# Tuning a minibinder against a four-helix bundle

The target is a four-helix bundle protein from an unclassified Acidobacteriota bacterium, possibly one domain of a longer chain.

Target sequence: MTQTGSFRDLKVWQQAMGLVDDVYRATSHFPADERFGLTAQIRRAAVSIPSNIGEGRRRKRQRAYVHYLDIALGSQGEVEVQLEVALRLGFLSQQDYERLADRTAEVGKMLNGLIESMQPYDN

Starting minibinder, 85 residues: MINNLNLTPKEQEALLELEDKDPYIAGFIRKVEKEGVDKVSEHAPDIKGFKLEDYAEDEEIQELIKKLPEVKELFEKLEKAIKNI

In silico complex, binder last:
């Protein structure tokens, strides 16, 4: 790494990268018919999370950082829905769904905490 | 009033001026001042990633620092508090 204090040091980024790993592994067992369907969609949403965290960290202003973190949170919400779709369609076991959903929720909690810490103060 | 960053009266005034330029960074400073870094970091550990140099190329903030050196002190106190987490 060429820069100290890069997005790679962020705990939420590290957790999001781990979620990407888990999503790719879990979706490798999805039906081949879903290669350009749910598999592609959930993988894109999962990768978008750490991508937007990294983009935001490179911005100069907290407003821009928060904006990209909020986009990442939106993608986290997409993963939540898509995991539930996968469960309902029988592509995920209940056990795998719960593990992935818990990991996805943890990323969301971390994003919310970081976003909240950097909002304009109004009390 | 709670003052976990030990801001002087002049620094409190400078924080108002900083808020006009960047309400997000000013809000972060106020949250740390009011709650302390330990409490904020419980739910947002990645605040440790704040770096003063992120503002070094911001002309508007640098112009403000020239007029009100206390703005630089705000950033420095914030950075020091965060490094102690």
């Amino acid at each position: 790494m060429t820069q100290t204090g890069s997005f790679r040091d962020l705990k939420v980024w590290q957790q999001a990268m781990g979620l990407v790993d888990d999503v790719y592994r879990a979706t490798s067992h999805f039906p081949a018919d879903e290669r350009f369907g749910l598999t592609a969609q959930i993988r894109r949403a999962a990768v978008s999370i750490p991508s937007n965290i990294g983009e935001g960290r490179r911005r100069k202003r907290q407003r821009a950082y928060v904006h990209y973190l909020d986009i990442a949170l939106g993608s986290q919400g997409e993963v939540e829905v898509q995991l539930e779709v996968a469960l309902r369609l029988g592509f995920l076991s209940q056990q795998d769904y719960e593990r992935l959903a818990d990991r996805t929720a943890e990323v969301g909690k971390m994003l919310n905490g970081l976003i909240e810490s950097m909002q304009p103060y109004d009390n | 009033m709670i003052n976990n960053l030990n801001l002087t009266p002049k620094e409190q005034e400078a924080l108002l001026e900083l808020e006009d330029k960047d309400p997000y960074i000013a809000g972060f400073i106020r949250k740390v001042e009011k709650e302390g870094v330990d409490k904020v970091s419980e739910h947002a550990p990645d605040i440790k990633g704040f770096k003063l140099e992120d503002y070094a190329e911001d002309e508007e903030i640098q112009e403000l620092i020239k007029k009100l050196p206390e703005v630089k002190e705000l950033f420095e106190k914030l950075e020091k508090a965060i490094k102690n987490i």

The site includes a positively charged stretch of the target (Arg57, Lys60, Arg61 and Arg63, around Gln62), an N-terminal patch from Leu10 to Val12, and the C-terminal region from Leu114 to Tyr121. Every structure and outcome here comes from computational prediction, with nothing measured at the bench.

Each variant adds one mutation to the current lead, the best design so far, beginning with the starting sequence. Mutated positions always belong to the binder.

## Around the target's Arg61 and Gln62

Problem: What does Phe50Leu do in a binder loop near the target's Gln62?

Solution: Phe50Leu is predicted to weaken binding. Phe50 has no steady target contact, yet with leucine the complex cannot be modelled with confidence. The contacts don't explain this, though the ring may help shape the binder's loop.

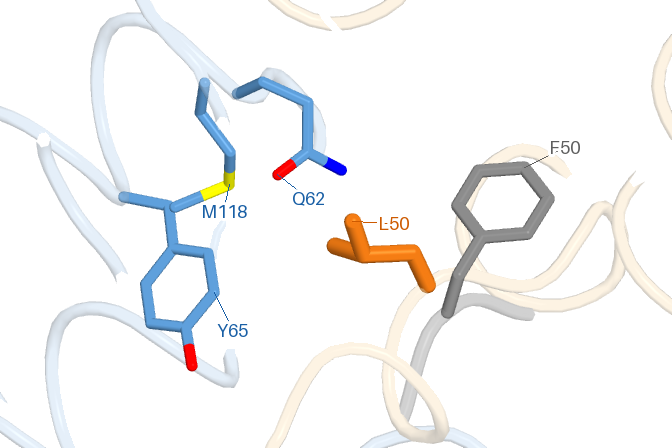
Phe50Leu near the target's Gln62, Tyr65 and Met118, with the old side chain gray, the new one orange and target residues blue. The close-ups each come from a single predicted structure, whose polar contacts are dashed; the text goes by what most predictions agree on, which may be fewer bonds.

Problem: How does Ile61Thr, in the binder's sixth helix, fare?

Solution: Ile61Thr underperforms in silico. The binder's Ile61 only grazes the target's Arg61, and the threonine variant has no reliable docked position. A smaller, polar side chain may disturb the binder's own packing.

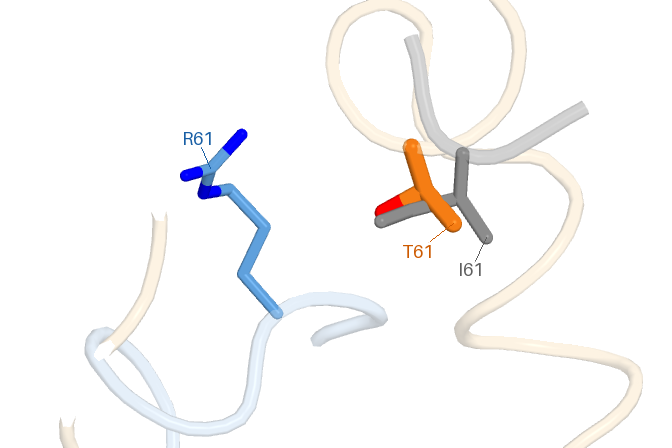
Ile61Thr beside the target's Arg61.

Problem: What follows from Asp22Val, in the loop before helix 2?

Solution: Asp22Val is predicted to impair binding. Asp22 forms a salt bridge with the target's Arg61, and with valine the binder's placement becomes uncertain. Valine has no charge to offer the arginine, a likely reason for the loss.

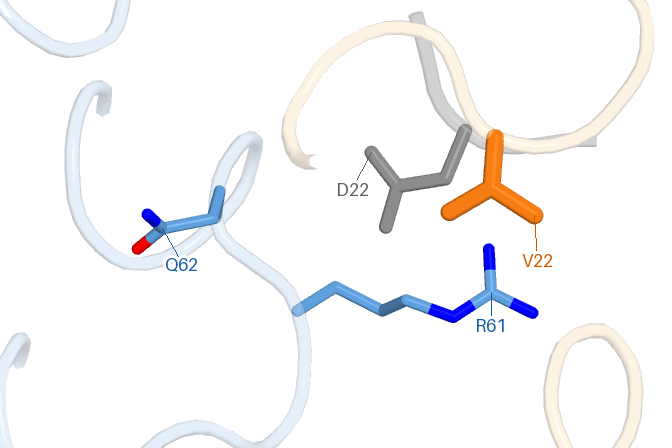
Asp22Val, laid onto the earlier design's pose, with the target's Arg61 and Gln62.

## The target's N-terminal patch

Problem: What happens when Asp46Phe puts an aromatic ring in helix 4?

Solution: The Asp46Phe variant is expected to be a weaker binder. Asp46 rests against the target's Leu10, Lys11 and Leu114 and hydrogen-bonds to the backbone of Lys11 and Val12. No dependable complex emerges with phenylalanine. The nearby leucines might seem to suit a ring, but it cannot replace a carboxylate's hydrogen bonds and may be too bulky.

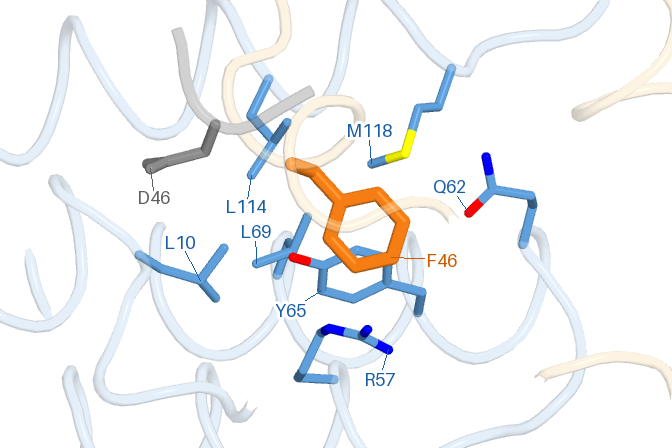
Asp46Phe, laid onto the earlier design's pose, among target residues including Leu10, Arg57, Tyr65 and Leu114.

## From the target's Lys60 across to Pro120

Problem: How does Tyr24Met affect helix 2's side of the interface?

Solution: Tyr24Met is predicted to bind more weakly. Tyr24 lies against the target's Gln62, Arg63, Val66 and Pro120, while the methionine variant cannot be placed reliably. A broad, rigid ring probably spans these separate parts of the target better than a thin, flexible chain.

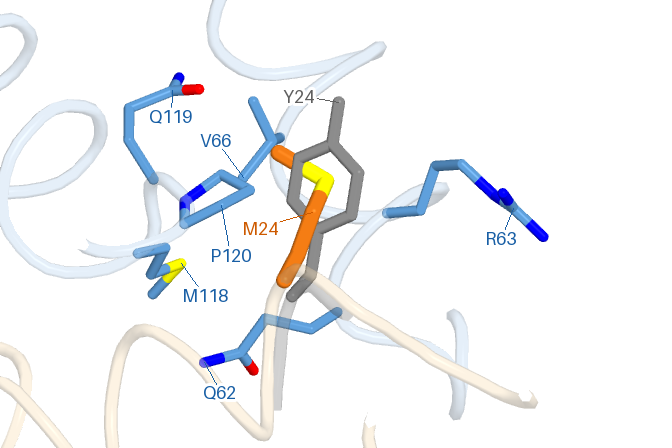
Tyr24Met with the target's Gln62, Arg63, Val66 and Met118 to Pro120.

Problem: What is the effect of Glu60Tyr in helix 6?

Solution: Glu60Tyr is predicted to weaken binding. Glu60 is another salt-bridge partner of the target's Arg61, and tyrosine leaves the docking in doubt. Aromatic rings can stack on arginine, but here the negative charge appears more useful.

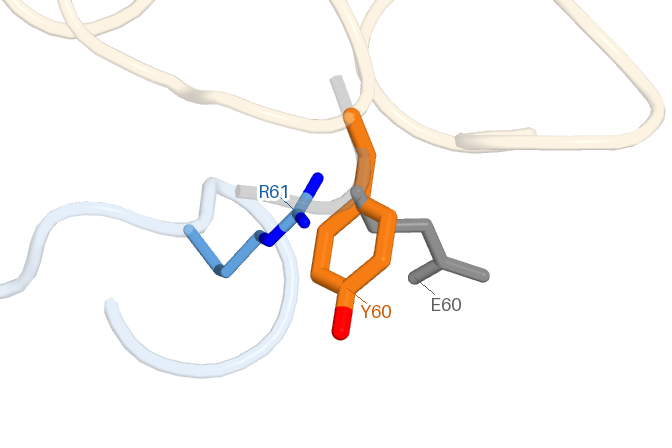
Glu60Tyr next to the target's Arg61.

Problem: Where does Ile25Asn, in helix 2, leave the design?

Solution: With Ile25Asn, it underperforms in silico. Ile25 sits against the target's Gln62, and the asparagine variant yields no trustworthy arrangement. An amide could in principle hydrogen-bond to glutamine, but nonpolar bulk seems to serve better.

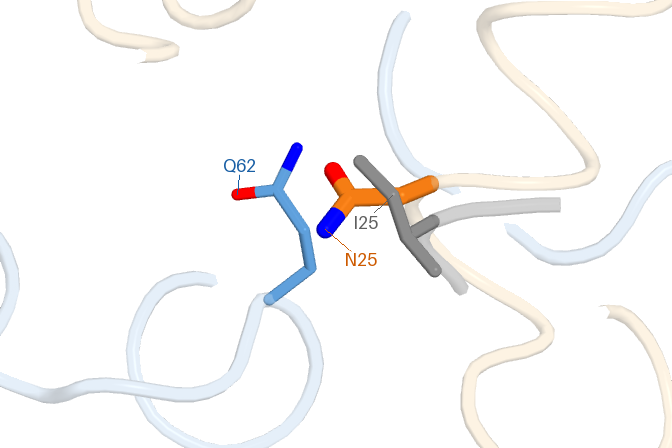
Ile25Asn, laid onto the earlier design's pose, near the target's Gln62.

Problem: What comes of Asp58Glu, which lengthens an acidic loop residue?

Solution: Asp58Glu is predicted to impair binding. Asp58 also pairs with the target's Arg61, and with glutamate the model finds no convincing fit. Since the charge is unchanged, the extra methylene may misplace the carboxylate or alter the loop.

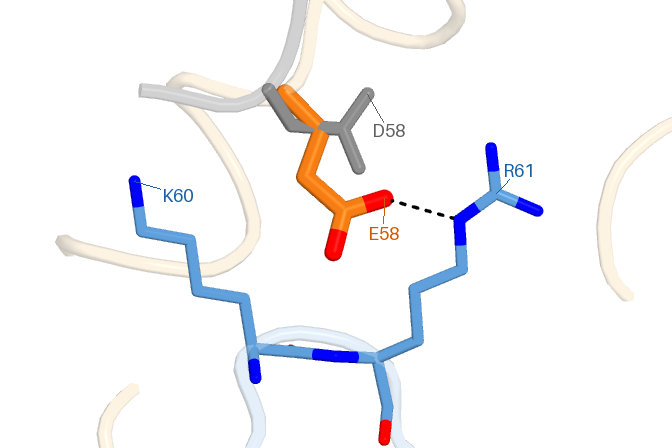
Asp58Glu with the target's Lys60 and Arg61.

Problem: What does Pro23Ile do at the start of helix 2?

Solution: Expect a weaker binder from Pro23Ile. Pro23 nestles against the target's Pro120, whereas the isoleucine variant has no well-defined bound position. Both are nonpolar, so the difference may lie in proline's compact ring and its ability to start a helix.

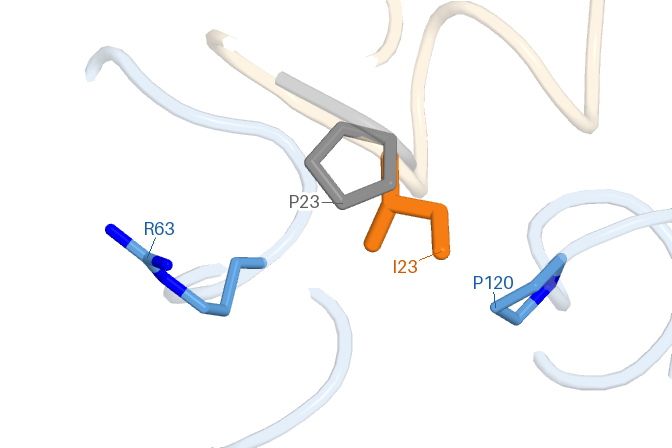
Pro23Ile near the target's Arg63 and Pro120.

Problem: How does Glu57Asn, in the loop after helix 5, compare?

Solution: Glu57Asn is predicted to bind more weakly. The binder's Glu57 makes a salt bridge with the target's Lys60, and asparagine leaves the complex poorly determined. A shorter, neutral side chain is presumably less suited to this positive surface. The starting design remains the current lead.

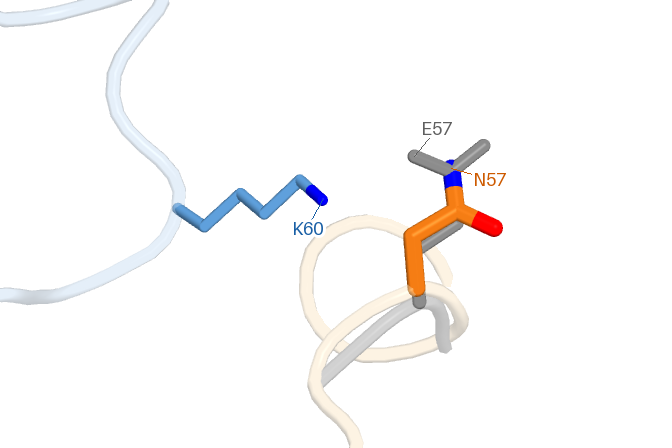
Glu57Asn, laid onto the earlier design's pose, with the target's Lys60.

## The target's C-terminal region

Problem: What happens when Lys31Arg exchanges one positive side chain for another in helix 2?

Solution: Lys31Arg is predicted to strengthen binding greatly, and it becomes the current lead. Lys31 simply leans on the target's Ser117 and Tyr121. Arg31 keeps that packing and adds hydrogen bonds to the backbone of Glu116, Ser117 and Gln119, while the binder's Tyr24 gains contact with Gln119.

The target's helix ends here, and helix ends typically expose backbone carbonyls. Arginine's flat guanidinium group can donate hydrogen bonds across a wider span than lysine's amine, which plausibly explains the gain.

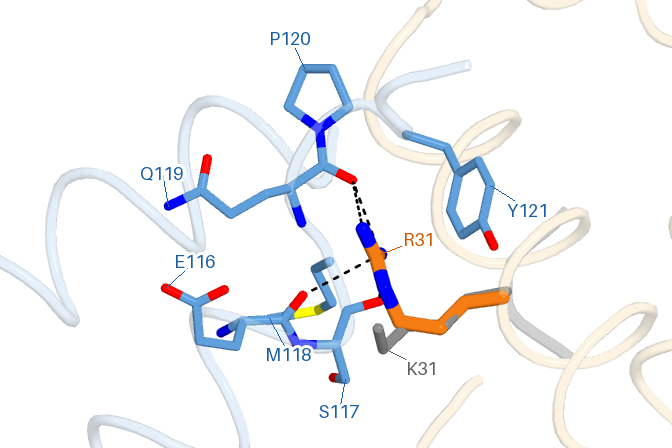
Lys31Arg against the target's residues Glu116 to Tyr121.

## Helix 5 and the loop before it

Problem: With Arg31 in place, what does Glu53Asp do in helix 5?

Solution: Glu53Asp leaves predicted binding about the same and is not adopted. Neither side chain keeps a steady contact with the target, so shortening this acid probably matters little to the interface.

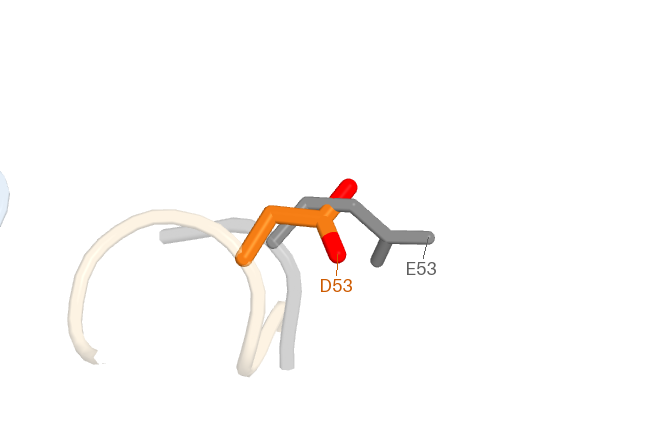
Glu53Asp, with no target residue close enough to be drawn.

Problem: How does the loop respond to Phe50Ile?

Solution: Phe50Ile underperforms the current lead in silico. In the lead, Phe50 just brushes the target's Gln62, while Ile50 packs against Gln62 and Met118. The binder's Lys51 and Asp54 also pick up packing with the target's Arg57 and Lys60, respectively. However, Ile25 loses the target's Gln62, Pro45 loses Lys11, and Asp54 loses its salt bridge with Arg57.

Closer contact at one position can apparently cost more elsewhere. Together with Phe50Leu, this suggests that the ring supports the surrounding interface in a way these smaller side chains do not.

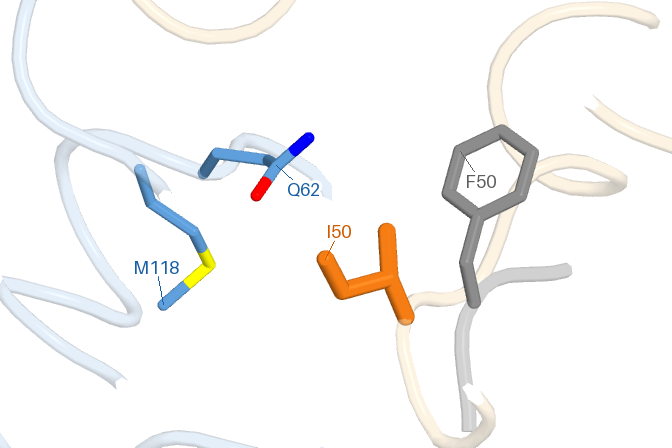
Phe50Ile with the target's Gln62 and Met118.

Problem: What does Asp54Glu change by adding a methylene in helix 5?

Solution: Asp54Glu is predicted to impair binding severely. Asp54 forms a salt bridge with the target's Arg57, but Glu54 loses it and only skims Arg59 and Lys60. New packing of the binder's Phe50 on Gln62 and Lys51 on Arg57 does not compensate. As at position 58, the length of the acid seems to matter along with its charge.

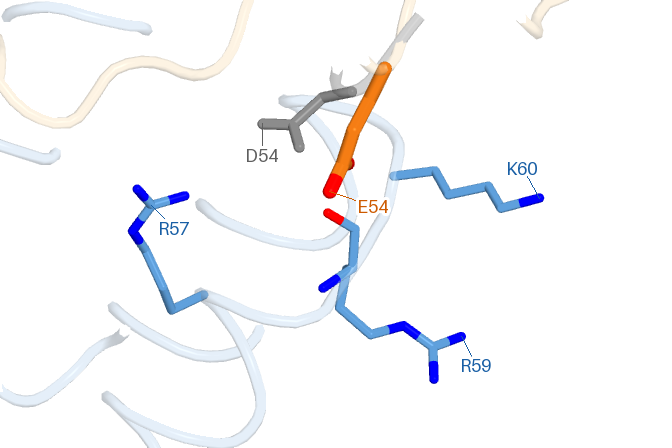
Asp54Glu near the target's Arg57, Arg59 and Lys60.

## Helices 3 and 5 of the binder

Problem: What is the result of His43Arg in helix 3?

Solution: His43Arg is predicted to improve binding, and it joins Lys31Arg in the current lead. His43 lies against the target's Gly113, whereas Arg43 reaches Glu116 and forms a salt bridge. Arginine is longer than histidine and reliably positive at neutral pH, which likely makes it the better partner for this acidic residue.

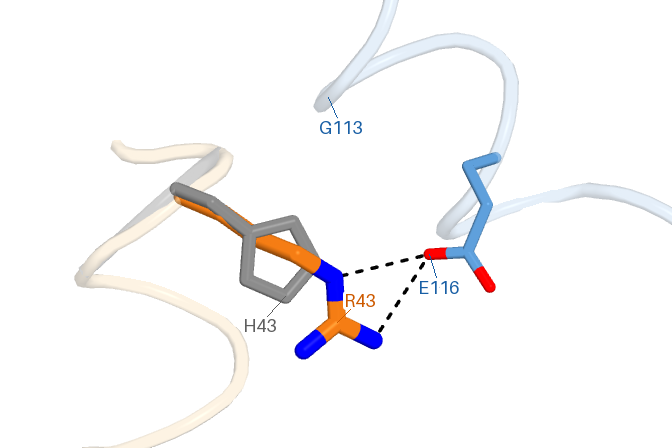
His43Arg with the target's Gly113 and Glu116.

Problem: What does Glu53Asp do now that the lead also carries Arg43?

Solution: Glu53Asp again makes no appreciable difference in silico, so Glu53 stays. As before, neither acid engages the target consistently.

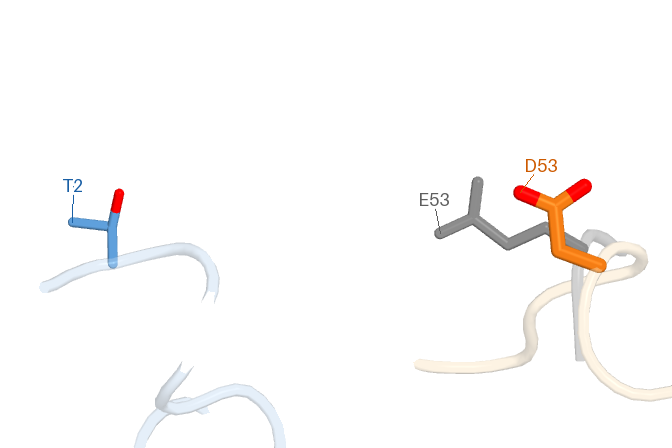
Glu53Asp with the target's Thr2.

## The whole interface

The best design overall carries Lys31Arg and His43Arg and is predicted to bind far more tightly than the starting one.

Its sequence: MINNLNLTPKEQEALLELEDKDPYIAGFIRRVEKEGVDKVSERAPDIKGFKLEDYAEDEEIQELIKKLPEVKELFEKLEKAIKNI

Its interface is modelled with confidence. Here Arg31 also hydrogen-bonds to the backbone of the target's Pro120 and joins Arg43 in pairing with Glu116, while the binder's Ala44 rests on Leu114.

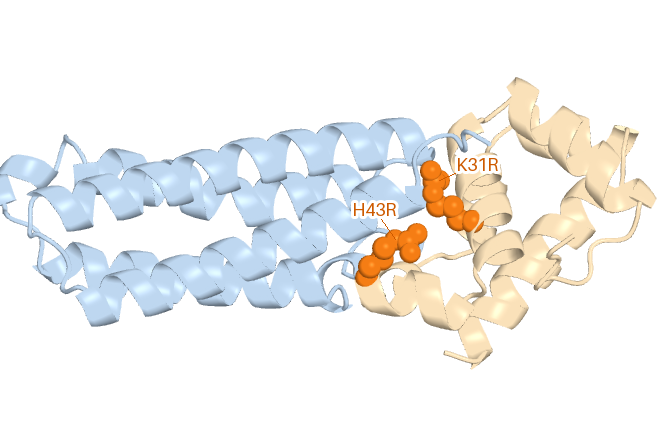
The whole final complex, with the target pale blue, the binder pale orange and side chains that differ from the start as orange spheres.

## What this target wants from a binder

At the target's C-terminal helix, the predictions favor arginine: at binder position 31 to hydrogen-bond with the backbone, and at 43 to pair with Glu116.

Along the target's positive stretch, they favor acids of the right length: Asp22, Asp58 and Glu60 for Arg61, and Asp54 for Arg57. Glu57 is also preferred over asparagine, although its bridge to Lys60 is absent from the final model. At the target's N-terminal patch, they favor Asp46, a small hydrogen-bond acceptor for the backbone of Lys11 and Val12.

For packing, the models prefer the binder's compact Pro23, aromatic Tyr24 and nonpolar Ile25, which together cover the target's Gln62 region and Pro120. Phe50 and Ile61 appear worth keeping despite little direct contact, while position 53 accepts either acid.

The predictions argue against removing the interface's negative charges, lengthening Asp54 or Asp58, putting a bulky ring at 46, or replacing the aromatics at 24 and 50 with smaller side chains.